Researcher: The site on this 4-vinyl reductase 4VR domain-containing protein, from unclassified Theionarchaea, mixes greasy helical surfaces with charged side chains. How does a binder cover the first while accommodating the second?

The target sequence is: MDSLEYFKKSYFAVDGLWFLMVEEESSFDYALEIDKKVWKVLAKIQAKAALKSGKEFFDSLKLKWDSEGYKYHFESYKVIIEKCPWWDIMKKSGREKLAGRVGGIICPIIYNEWARAYKAPYTIKFETYMCQGDRHCTLHFQKKSGR

The starting minibinder, of 73 residues, is: GLFTKEELEAILENEEEHYPMIIIKAGIAAALLNDPGKFDEDEEDDEEEEELFKKLYEMGKKFFKKMIKKALQ

Co-folded model of the target and the binder:
Amino acid sequence: MDSLEYFKKSYFAVDGLWFLMVEEESSFDYALEIDKKVWKVLAKIQAKAALKSGKEFFDSLKLKWDSEGYKYHFESYKVIIEKCPWWDIMKKSGREKLAGRVGGIICPIIYNEWARAYKAPYTIKFETYMCQGDRHCTLHFQKKSGR
Amino acid sequence: GLFTKEELEAILENEEEHYPMIIIKAGIAAALLNDPGKFDEDEEDDEEEEELFKKLYEMGKKFFKKMIKKALQ
């Protein structure tokens, strides 16, 4: 296994390992409640690090996507995600049935926390989710009122 | 099920090659499992932020290793 593949598996799988431990000892709902907070905190940390390095908002997201192994492209004020490494891992582990629920909750939290950390004038809304049966994920960057 | 036994063993043997954010993620999980309200406050200065990063990293190393060893049982 090369080091990039090792990182991708480790980075996205760590939630799976502790999530299953918490689910077994308590409940799915509690595991998900904690997972929402984990991703929110992590997104804040990653976004603040990119901000301190001088990257502007969209460049910081490109750094995240490139580093994590996403395939994506920009269309005006939208981003189309064609390959999601997290979804790939969820499929490979047999968790497709649950991934749509988790992704629909977690992914908006990540991107809106990223925008909050940057004080960016956007709210991010998902129009489609690959983990819910769509061909791609579509992120719509909606400009906030109060220009 | 996310890794084979061989992959889990390799992860343990290559402990030093983990990117810091993988370890920090485990540390955040460990902290929240111990105190779910730990990060609810939004106001931190830069000096405390650096010390928090160090604490999360140390907690994360312990928790990550524990998770892998438990998965190998």
């Amino acid at each position: 296994m090369d080091s990039l593949e090792y990182f991708k598996k480790s980075y996205f799988a760590v939630d799976g390992l502790w999530f299953l431990m918490v689910e077994e000892e308590s409940s799915f709902d509690y595991a998900l409640e904690i997972d929402k907070k984990v991703w929110k905190v992590l997104a804040k940390i990653q976004a603040k690090a990119a901000l301190k390095s001088g990257k502007e908002f969209f460049d910081s997201l490109k750094l995240k996507w490139d580093s994590e192994g996403y395939k994506y492209h920009f269309e005006s004020y939208k981003v189309i995600i064609e390959k999601c490494p997290w979804w790939d891992i969820m499929k490979k582990s047999g968790r497709e049935k649950l991934a749509g629920r988790v992704g629909g909750i977690i992914c908006p939290i990540i991107y809106n926390e990223w925008a909050r950390a940057y004080k960016a004038p956007y709210t991010i809304k998902f129009e489609t989710y690959m983990c819910q049966g769509d061909r791609h994920c579509t992120l719509h960057f909606q400009k906030k009122s109060g220009r | 099920g996310l890794f084979t036994k061989e992959e889990l063993e390799a992860i343990l043997e290559n402990e030093e090659e983990h990117y810091p954010m993988i370890i920090i993620k485990a540390g955040i999980a460990a902290a929240l499992l111990n105190d779910p309200g730990k990060f609810d406050e939004d106001e931190e200065d830069d000096e405390e932020e650096e010390e928090l990063f160090k604490k999360l990293y140390e907690m994360g190393k312990k928790f990550f290793k524990k998770m892998i060893k438990k998965a190998l049982q």

Modeller: It lays its second helix across the site, with the first and third helices and several loops adding contacts. All the structures and changes in binding here are computed, and none is measured.

Researcher: Binder F3, in the opening loop, rests on target K9 and A13, and F63 in the third helix meets target W18. What does F3→V/F63→Y do?

Modeller: The variant ranks lower, so the start remains the running best. No reliable pose emerges, which leaves the cause open.

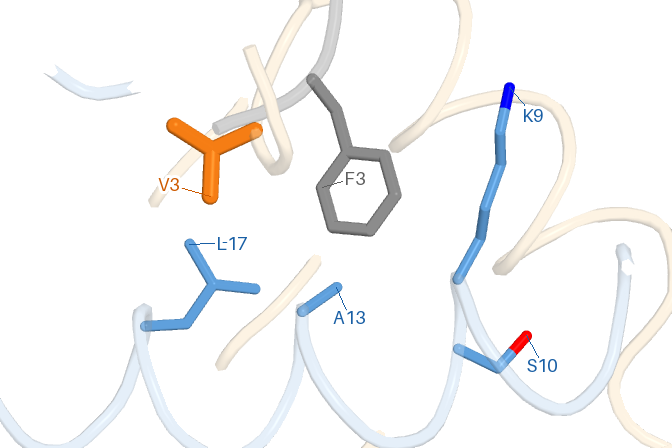
F3→V beside target K9, S10, A13 and L17, with the old side chain gray, the new one orange and target residues blue. Only one of the repeated predictions is pictured each time, with dashes for its possible hydrogen bonds; the text counts only contacts that most of the models share.

Researcher: And F3→M/H18→S/L32→V? Loop residue H18 hydrogen-bonds to target Y6, and L32 in the second helix lies against target K37 and V38.

Modeller: It is predicted to be tolerated, without a gain, and is not kept. V32 adds target I34, M3 has no lasting contact, and S18 only grazes target F7. Neither the F3 ring nor the H18 hydrogen bond seems indispensable.

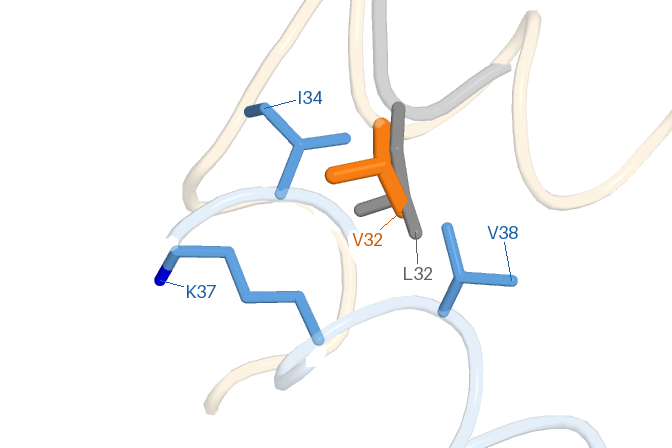
L32→V with target I34, K37 and V38.

Researcher: What about A26→E/E49→D? A26 in the second helix just brushes target V14, while E49 in the third forms salt bridges with target K48 and K52.

Modeller: That is predicted to be severely damaging, with no dependable pose. Glutamate may force a charge against a nonpolar surface, or the shorter aspartate may miss the lysines.

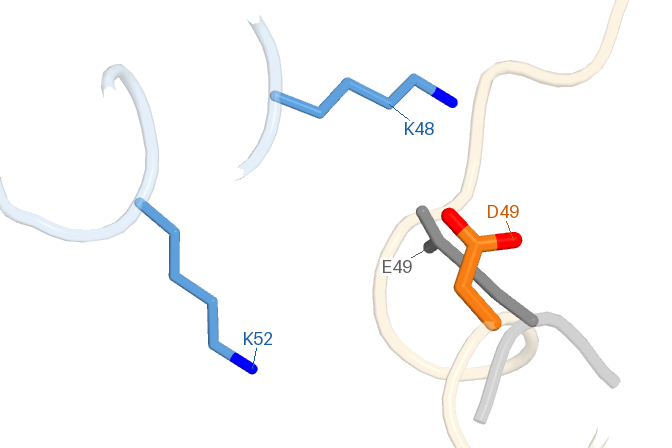
E49→D with target K48 and K52.

Researcher: E16→V/H18→K changes two loop residues: E16, which has no stable partner, and H18, which bonds to target Y6.

Modeller: This variant ranks higher and becomes the running best. V16 lightly touches target Y6, and K18 makes no steady contact. Binder I11 gains a backbone hydrogen bond to target Y6 and packing on S10, so the benefit may come from neighboring residues settling differently.

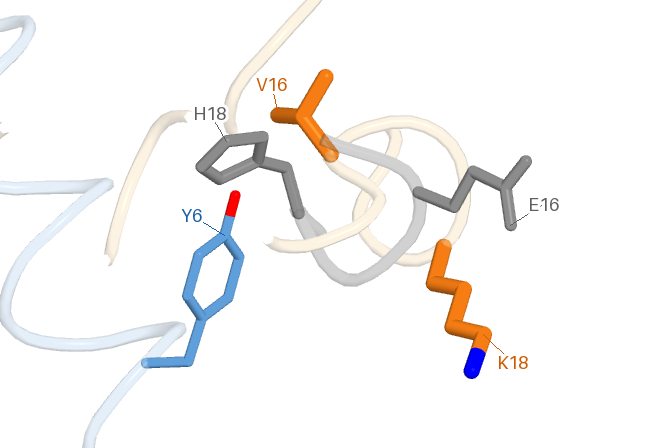
E16→V/H18→K near target Y6, with the old binder laid onto the new pose.

Researcher: In the second helix, I22 contacts target F7, S10 and Y11. K25 hydrogen-bonds to the target's Y11 backbone, pairs with D15, and lies along V14, W39 and L42. How does I22→L/K25→W fare?

Modeller: It ranks about level, and the running best stays. L22 and W25 keep the same packing partners, but the hydrogen bond and salt bridge disappear. The broad ring may compensate for them.

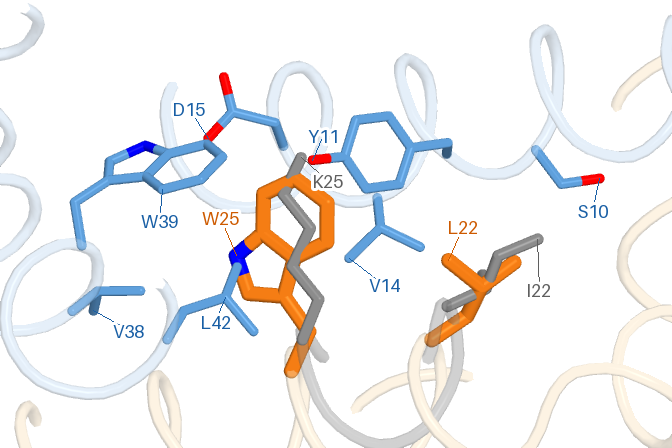
I22→L/K25→W among target S10, Y11, V14, D15, W39 and L42.

Researcher: Take F3→Y/N14→Y/I28→D. F3 now touches target F12, A13 and I89, loop residue N14 touches target Y6, and I28 in the second helix sits on target V38, V41 and L42.

Modeller: It ranks far lower and has no trustworthy pose. I suspect the aspartate, since burying a charge among aliphatic side chains is costly, but the tyrosines could contribute.

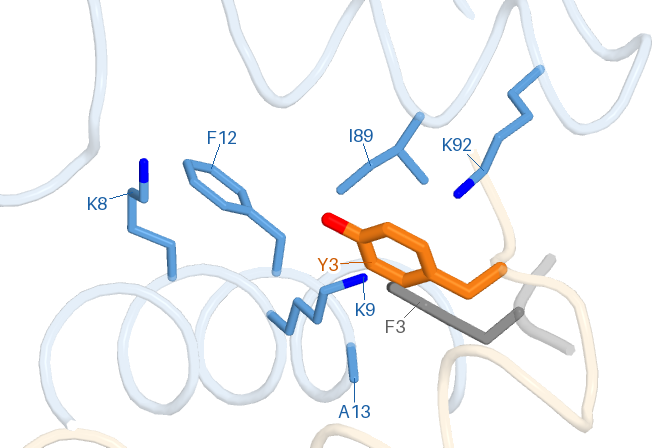
F3→Y near target K9, F12, A13 and I89, with the variant laid onto the earlier design's pose.

Researcher: A71, late in the third helix, touches target L17. What happens with A71→F?

Modeller: It underperforms in silico. The ring reaches target M21 as well, but binder F3 changes partners and binder E7 loses its salt bridge to target K9. The added bulk may shift the binder at a cost elsewhere.

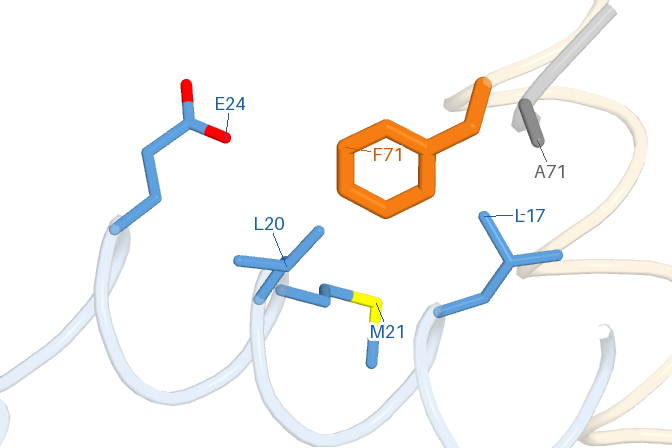
A71→F with target L17, L20, M21 and E24.

Researcher: I11 in the first helix covers target Y6, K9 and S10, and N14 also meets that tyrosine. What of I11→N/N14→Y?

Modeller: The pair is computed to be highly unfavorable, and the binder cannot be placed with confidence. Asparagine may remove useful nonpolar packing, though its effect is not separated from that of N14→Y.

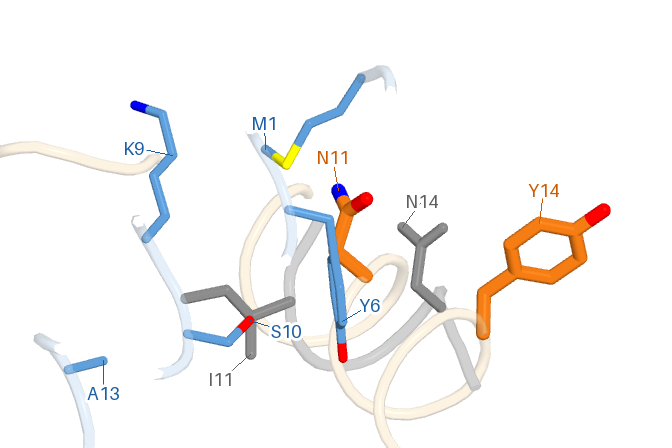
I11→N/N14→Y near target Y6, K9 and S10, with the variant laid onto the earlier design's pose.

Researcher: Consider G1→S/E7→D/K70→Y. G1 skims target S93, and E7 in the first helix bridges to target K9 and K92. K70 in the third lies on target M21 and pairs with E25.

Modeller: The variant ranks lower. Y70 contacts target L17 and M21 and hydrogen-bonds to E24, but S1 and D7 hold no steady contacts. The lost salt bridges may outweigh the new packing.

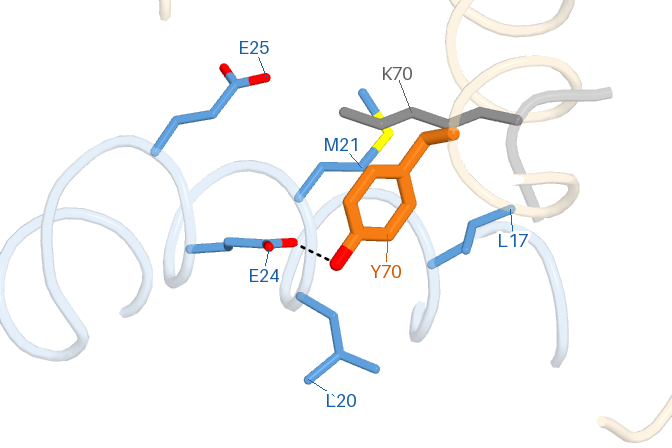
K70→Y with target L17, M21, E24 and E25.

Researcher: And Y19→R/A26→S/K70→V? Loop residue Y19 leans on target Y6 and F7, A26 is next to target V14, and K70 engages target M21 and E25.

Modeller: It underperforms badly in silico, leaving no reliable pose to read. Losing an aromatic ring, adding a polar group near target V14 and removing a salt bridge are all plausible costs.

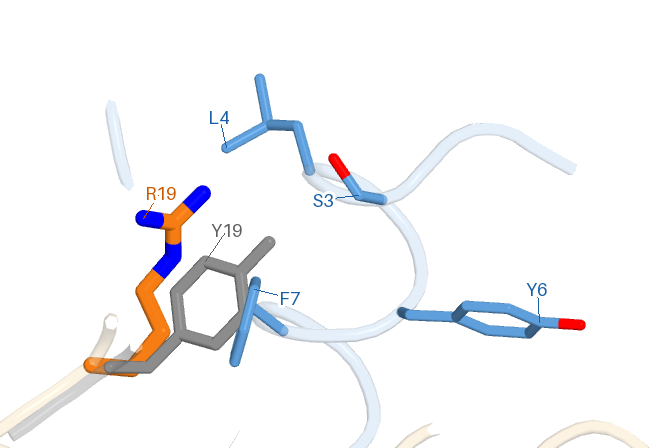
Y19→R with target S3, L4, Y6 and F7.

Researcher: Y19→F/I22→V/M67→I alters two residues that share target F7, plus M67, which reaches from the third helix to target V14, L17, W18 and M21.

Modeller: It outperforms the running best in silico, and all three mutations carry forward. F19 adds target S3, binder V22 keeps the isoleucine's partners, and I67 gives up target M21. Compact hydrophobic side chains may fit more comfortably, but no single mutation can take the credit.

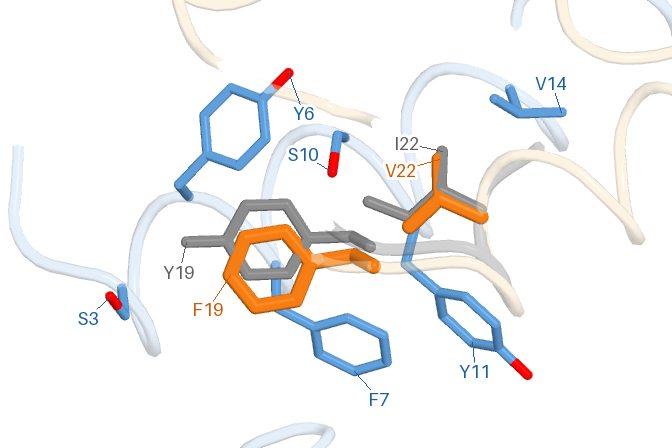
Y19→F/I22→V with target S3, Y6, F7, S10 and Y11.

Researcher: L2 in the opening loop nestles against target G16, L20 and I89. How does L2→K compare?

Modeller: It ranks much lower. Lysine leaves that patch and only brushes target S93, which suggests that leucine serves as a hydrophobic anchor even this close to the terminus.

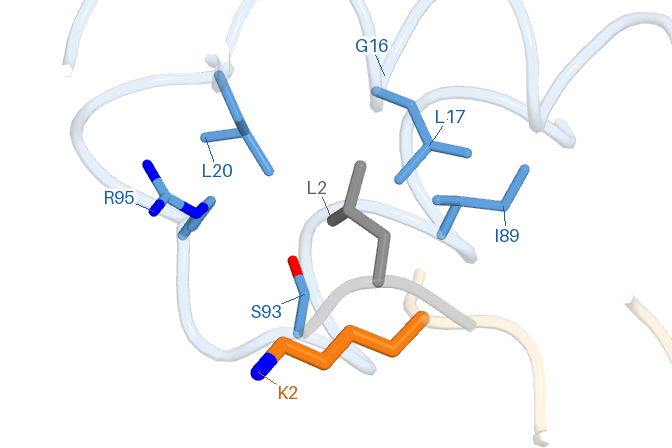
L2→K with target G16, L20, I89 and S93.

Researcher: What about I11→V/D40→N? I11 spans target Y6, K9 and S10, while loop residue D40 has a glancing contact with target K37.

Modeller: This is computed to be unfavorable. V11 retains the backbone hydrogen bond but packs only against target S10, and N40 has no stable partner. Either the reduced packing or the lost charge could matter.

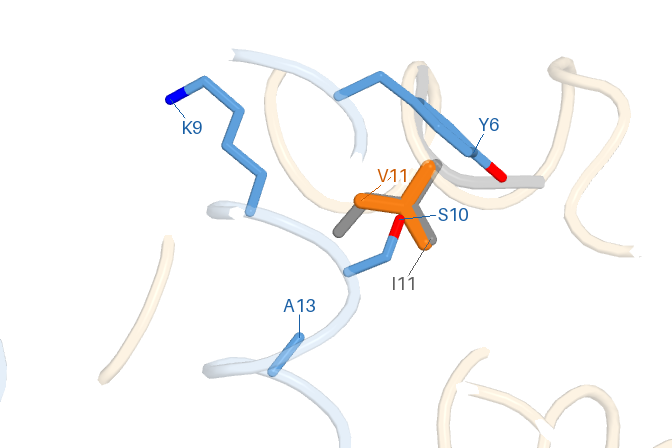
I11→V with target Y6, K9, S10 and A13.

Researcher: Binder V22 faces target F7, S10 and Y11. What does V22→W do there?

Modeller: It is predicted to be very damaging. Tryptophan adds target V14, but binder L2, I11 and F19 lose contact with target L20, K9 and S3, respectively. The ring probably wedges the surrounding interface apart.

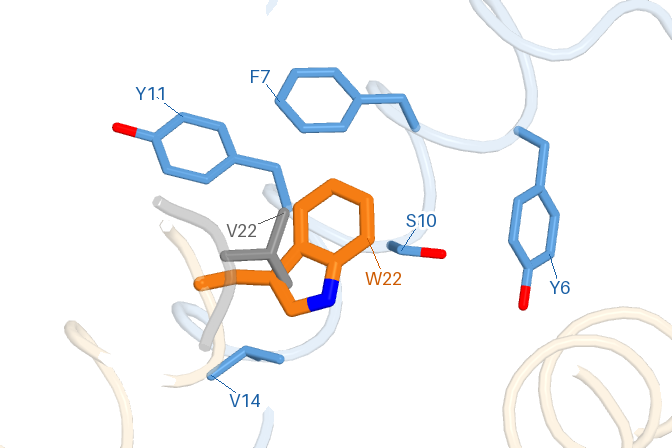
V22→W with target F7, S10, Y11 and V14.

Researcher: And I11→D alone, replacing the isoleucine over target Y6, K9 and S10?

Modeller: It ranks far lower, with no credible pose. The nearby lysine apparently cannot make up for lost nonpolar packing, which fits the asparagine and valine variants too.

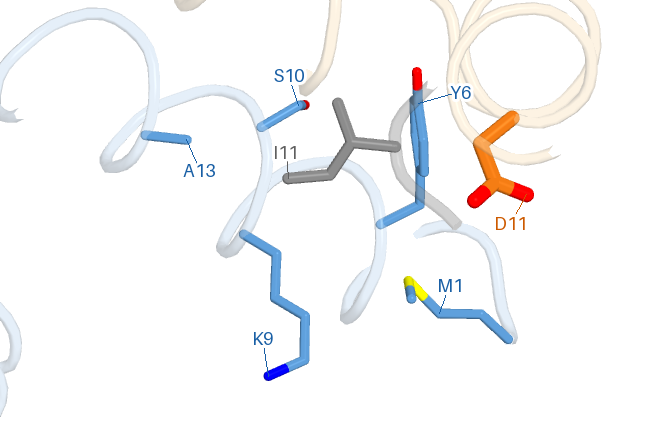
I11→D near target Y6, K9 and S10, with the variant laid onto the earlier design's pose.

Researcher: K25 still bonds to the target's Y11 backbone, and E49 pairs with target K48. How does K25→N/E49→M rank?

Modeller: About the same, so it is not adopted. N25 hydrogen-bonds to target D15 and W18, while M49 trades the salt bridge for packing on target I45. The new interactions may roughly replace the old.

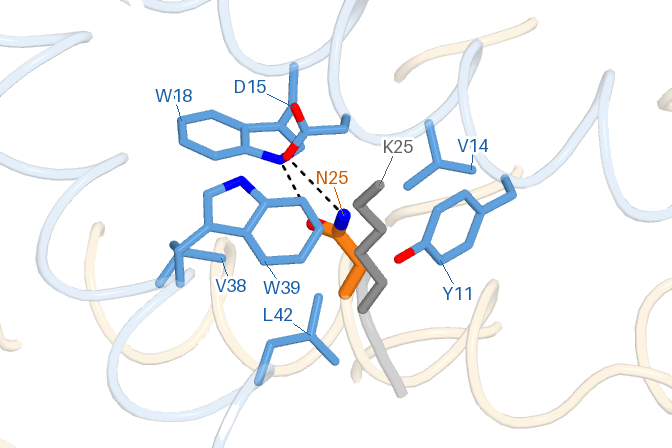
K25→N with target Y11, V14, D15, W18 and L42.

Researcher: Binder V16 now rests against target Y6. What follows from V16→D?

Modeller: The mutation is computed to be unfavorable. Aspartate makes no lasting contact, suggesting that this loop position suits a nonpolar group beside the tyrosine ring.

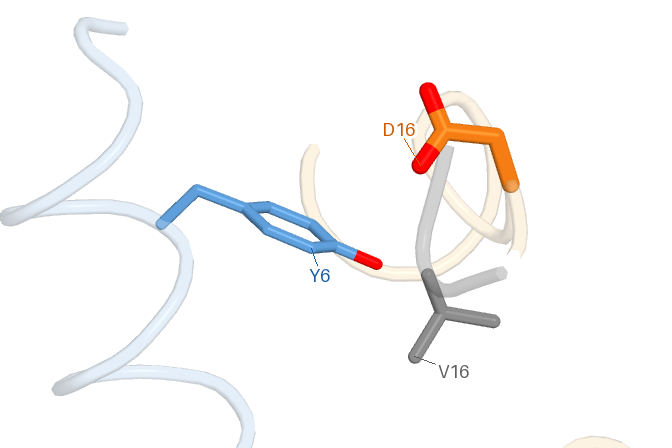
V16→D with target Y6.

Researcher: Loop residue P36 touches target I34, and its backbone hydrogen-bonds to target K37. What about P36→Y?

Modeller: It underperforms by a wide margin in silico and yields no reliable pose. Proline restricts the backbone, so it may hold the loop in the shape those contacts need.

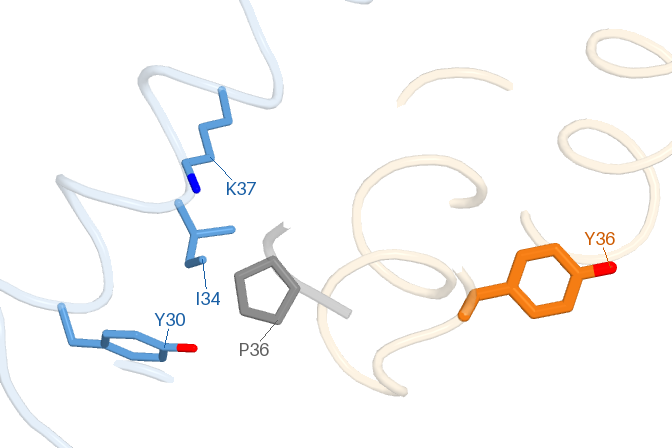
P36→Y near target Y30, I34 and K37, with the variant laid onto the earlier design's pose.

Researcher: And K25→Q? Besides its hydrogen bond, the lysine lies against target Y11, V14, D15, W39 and L42.

Modeller: It is predicted to be advantageous and joins the running best. Glutamine keeps the bond to the target's Y11 backbone and the packing on Y11, V14 and L42. A neutral donor may be cheaper to bury. The tryptophan and asparagine variants also remove the charge, but both lose that bond.

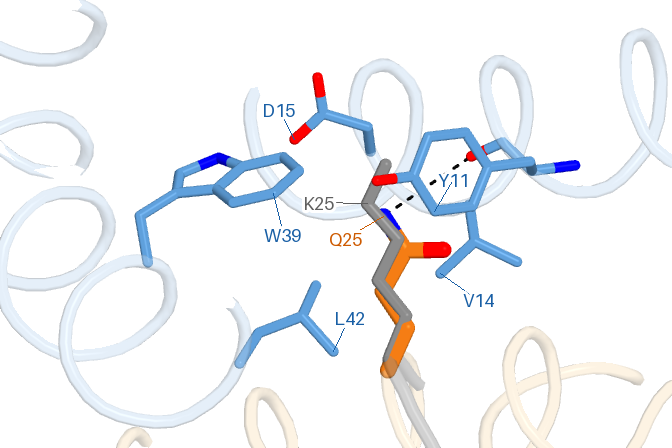
K25→Q with target Y11, V14, D15, W39 and L42.

Researcher: Which design is best overall?

Modeller: The one carrying E16→V/H18→K/Y19→F/I22→V/K25→Q/M67→I. It ranks far higher than the start, and its interface is confidently predicted.

Its sequence is: GLFTKEELEAILENEVEKFPMVIIQAGIAAALLNDPGKFDEDEEDDEEEEELFKKLYEMGKKFFKKIIKKALQ

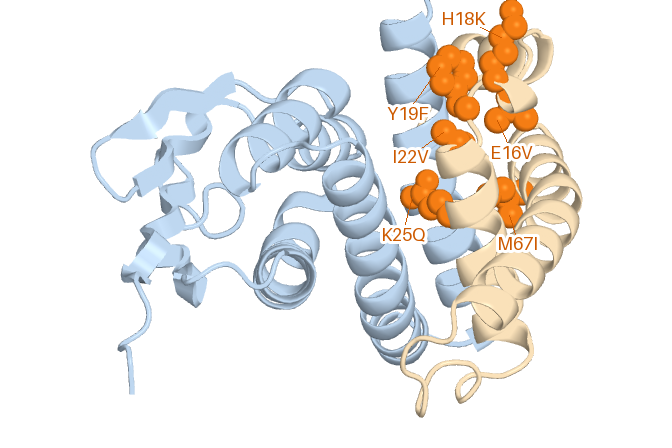
The final complex, with the target pale blue, the binder pale orange and side chains that differ from the start as orange spheres.

Researcher: So what does this target want from a binder?

Modeller: The predictions favor closely fitted hydrophobic side chains. Binder L2 covers target L20 and I89, while binder I11, V16, F19 and V22 line the target's stretch from Y6 to Y11. Binder I28 and L32 flank target V38, and binder F63 and I67 meet target W18. Several of these preferences rest on combined mutations and are less certain.

For polar contacts, the predictions favor a neutral hydrogen-bond donor at binder position 25 and proline at 36, whose backbone bonds to target K37. Binder E7, D40 and E49 pair with target lysines, although E49 appears replaceable. They disfavor lysine at 2, aspartate at 11, 16 and probably 28, and large rings at 22, 36 or 71. A side chain that reaches more of the target can still lower predicted binding when contacts elsewhere give way.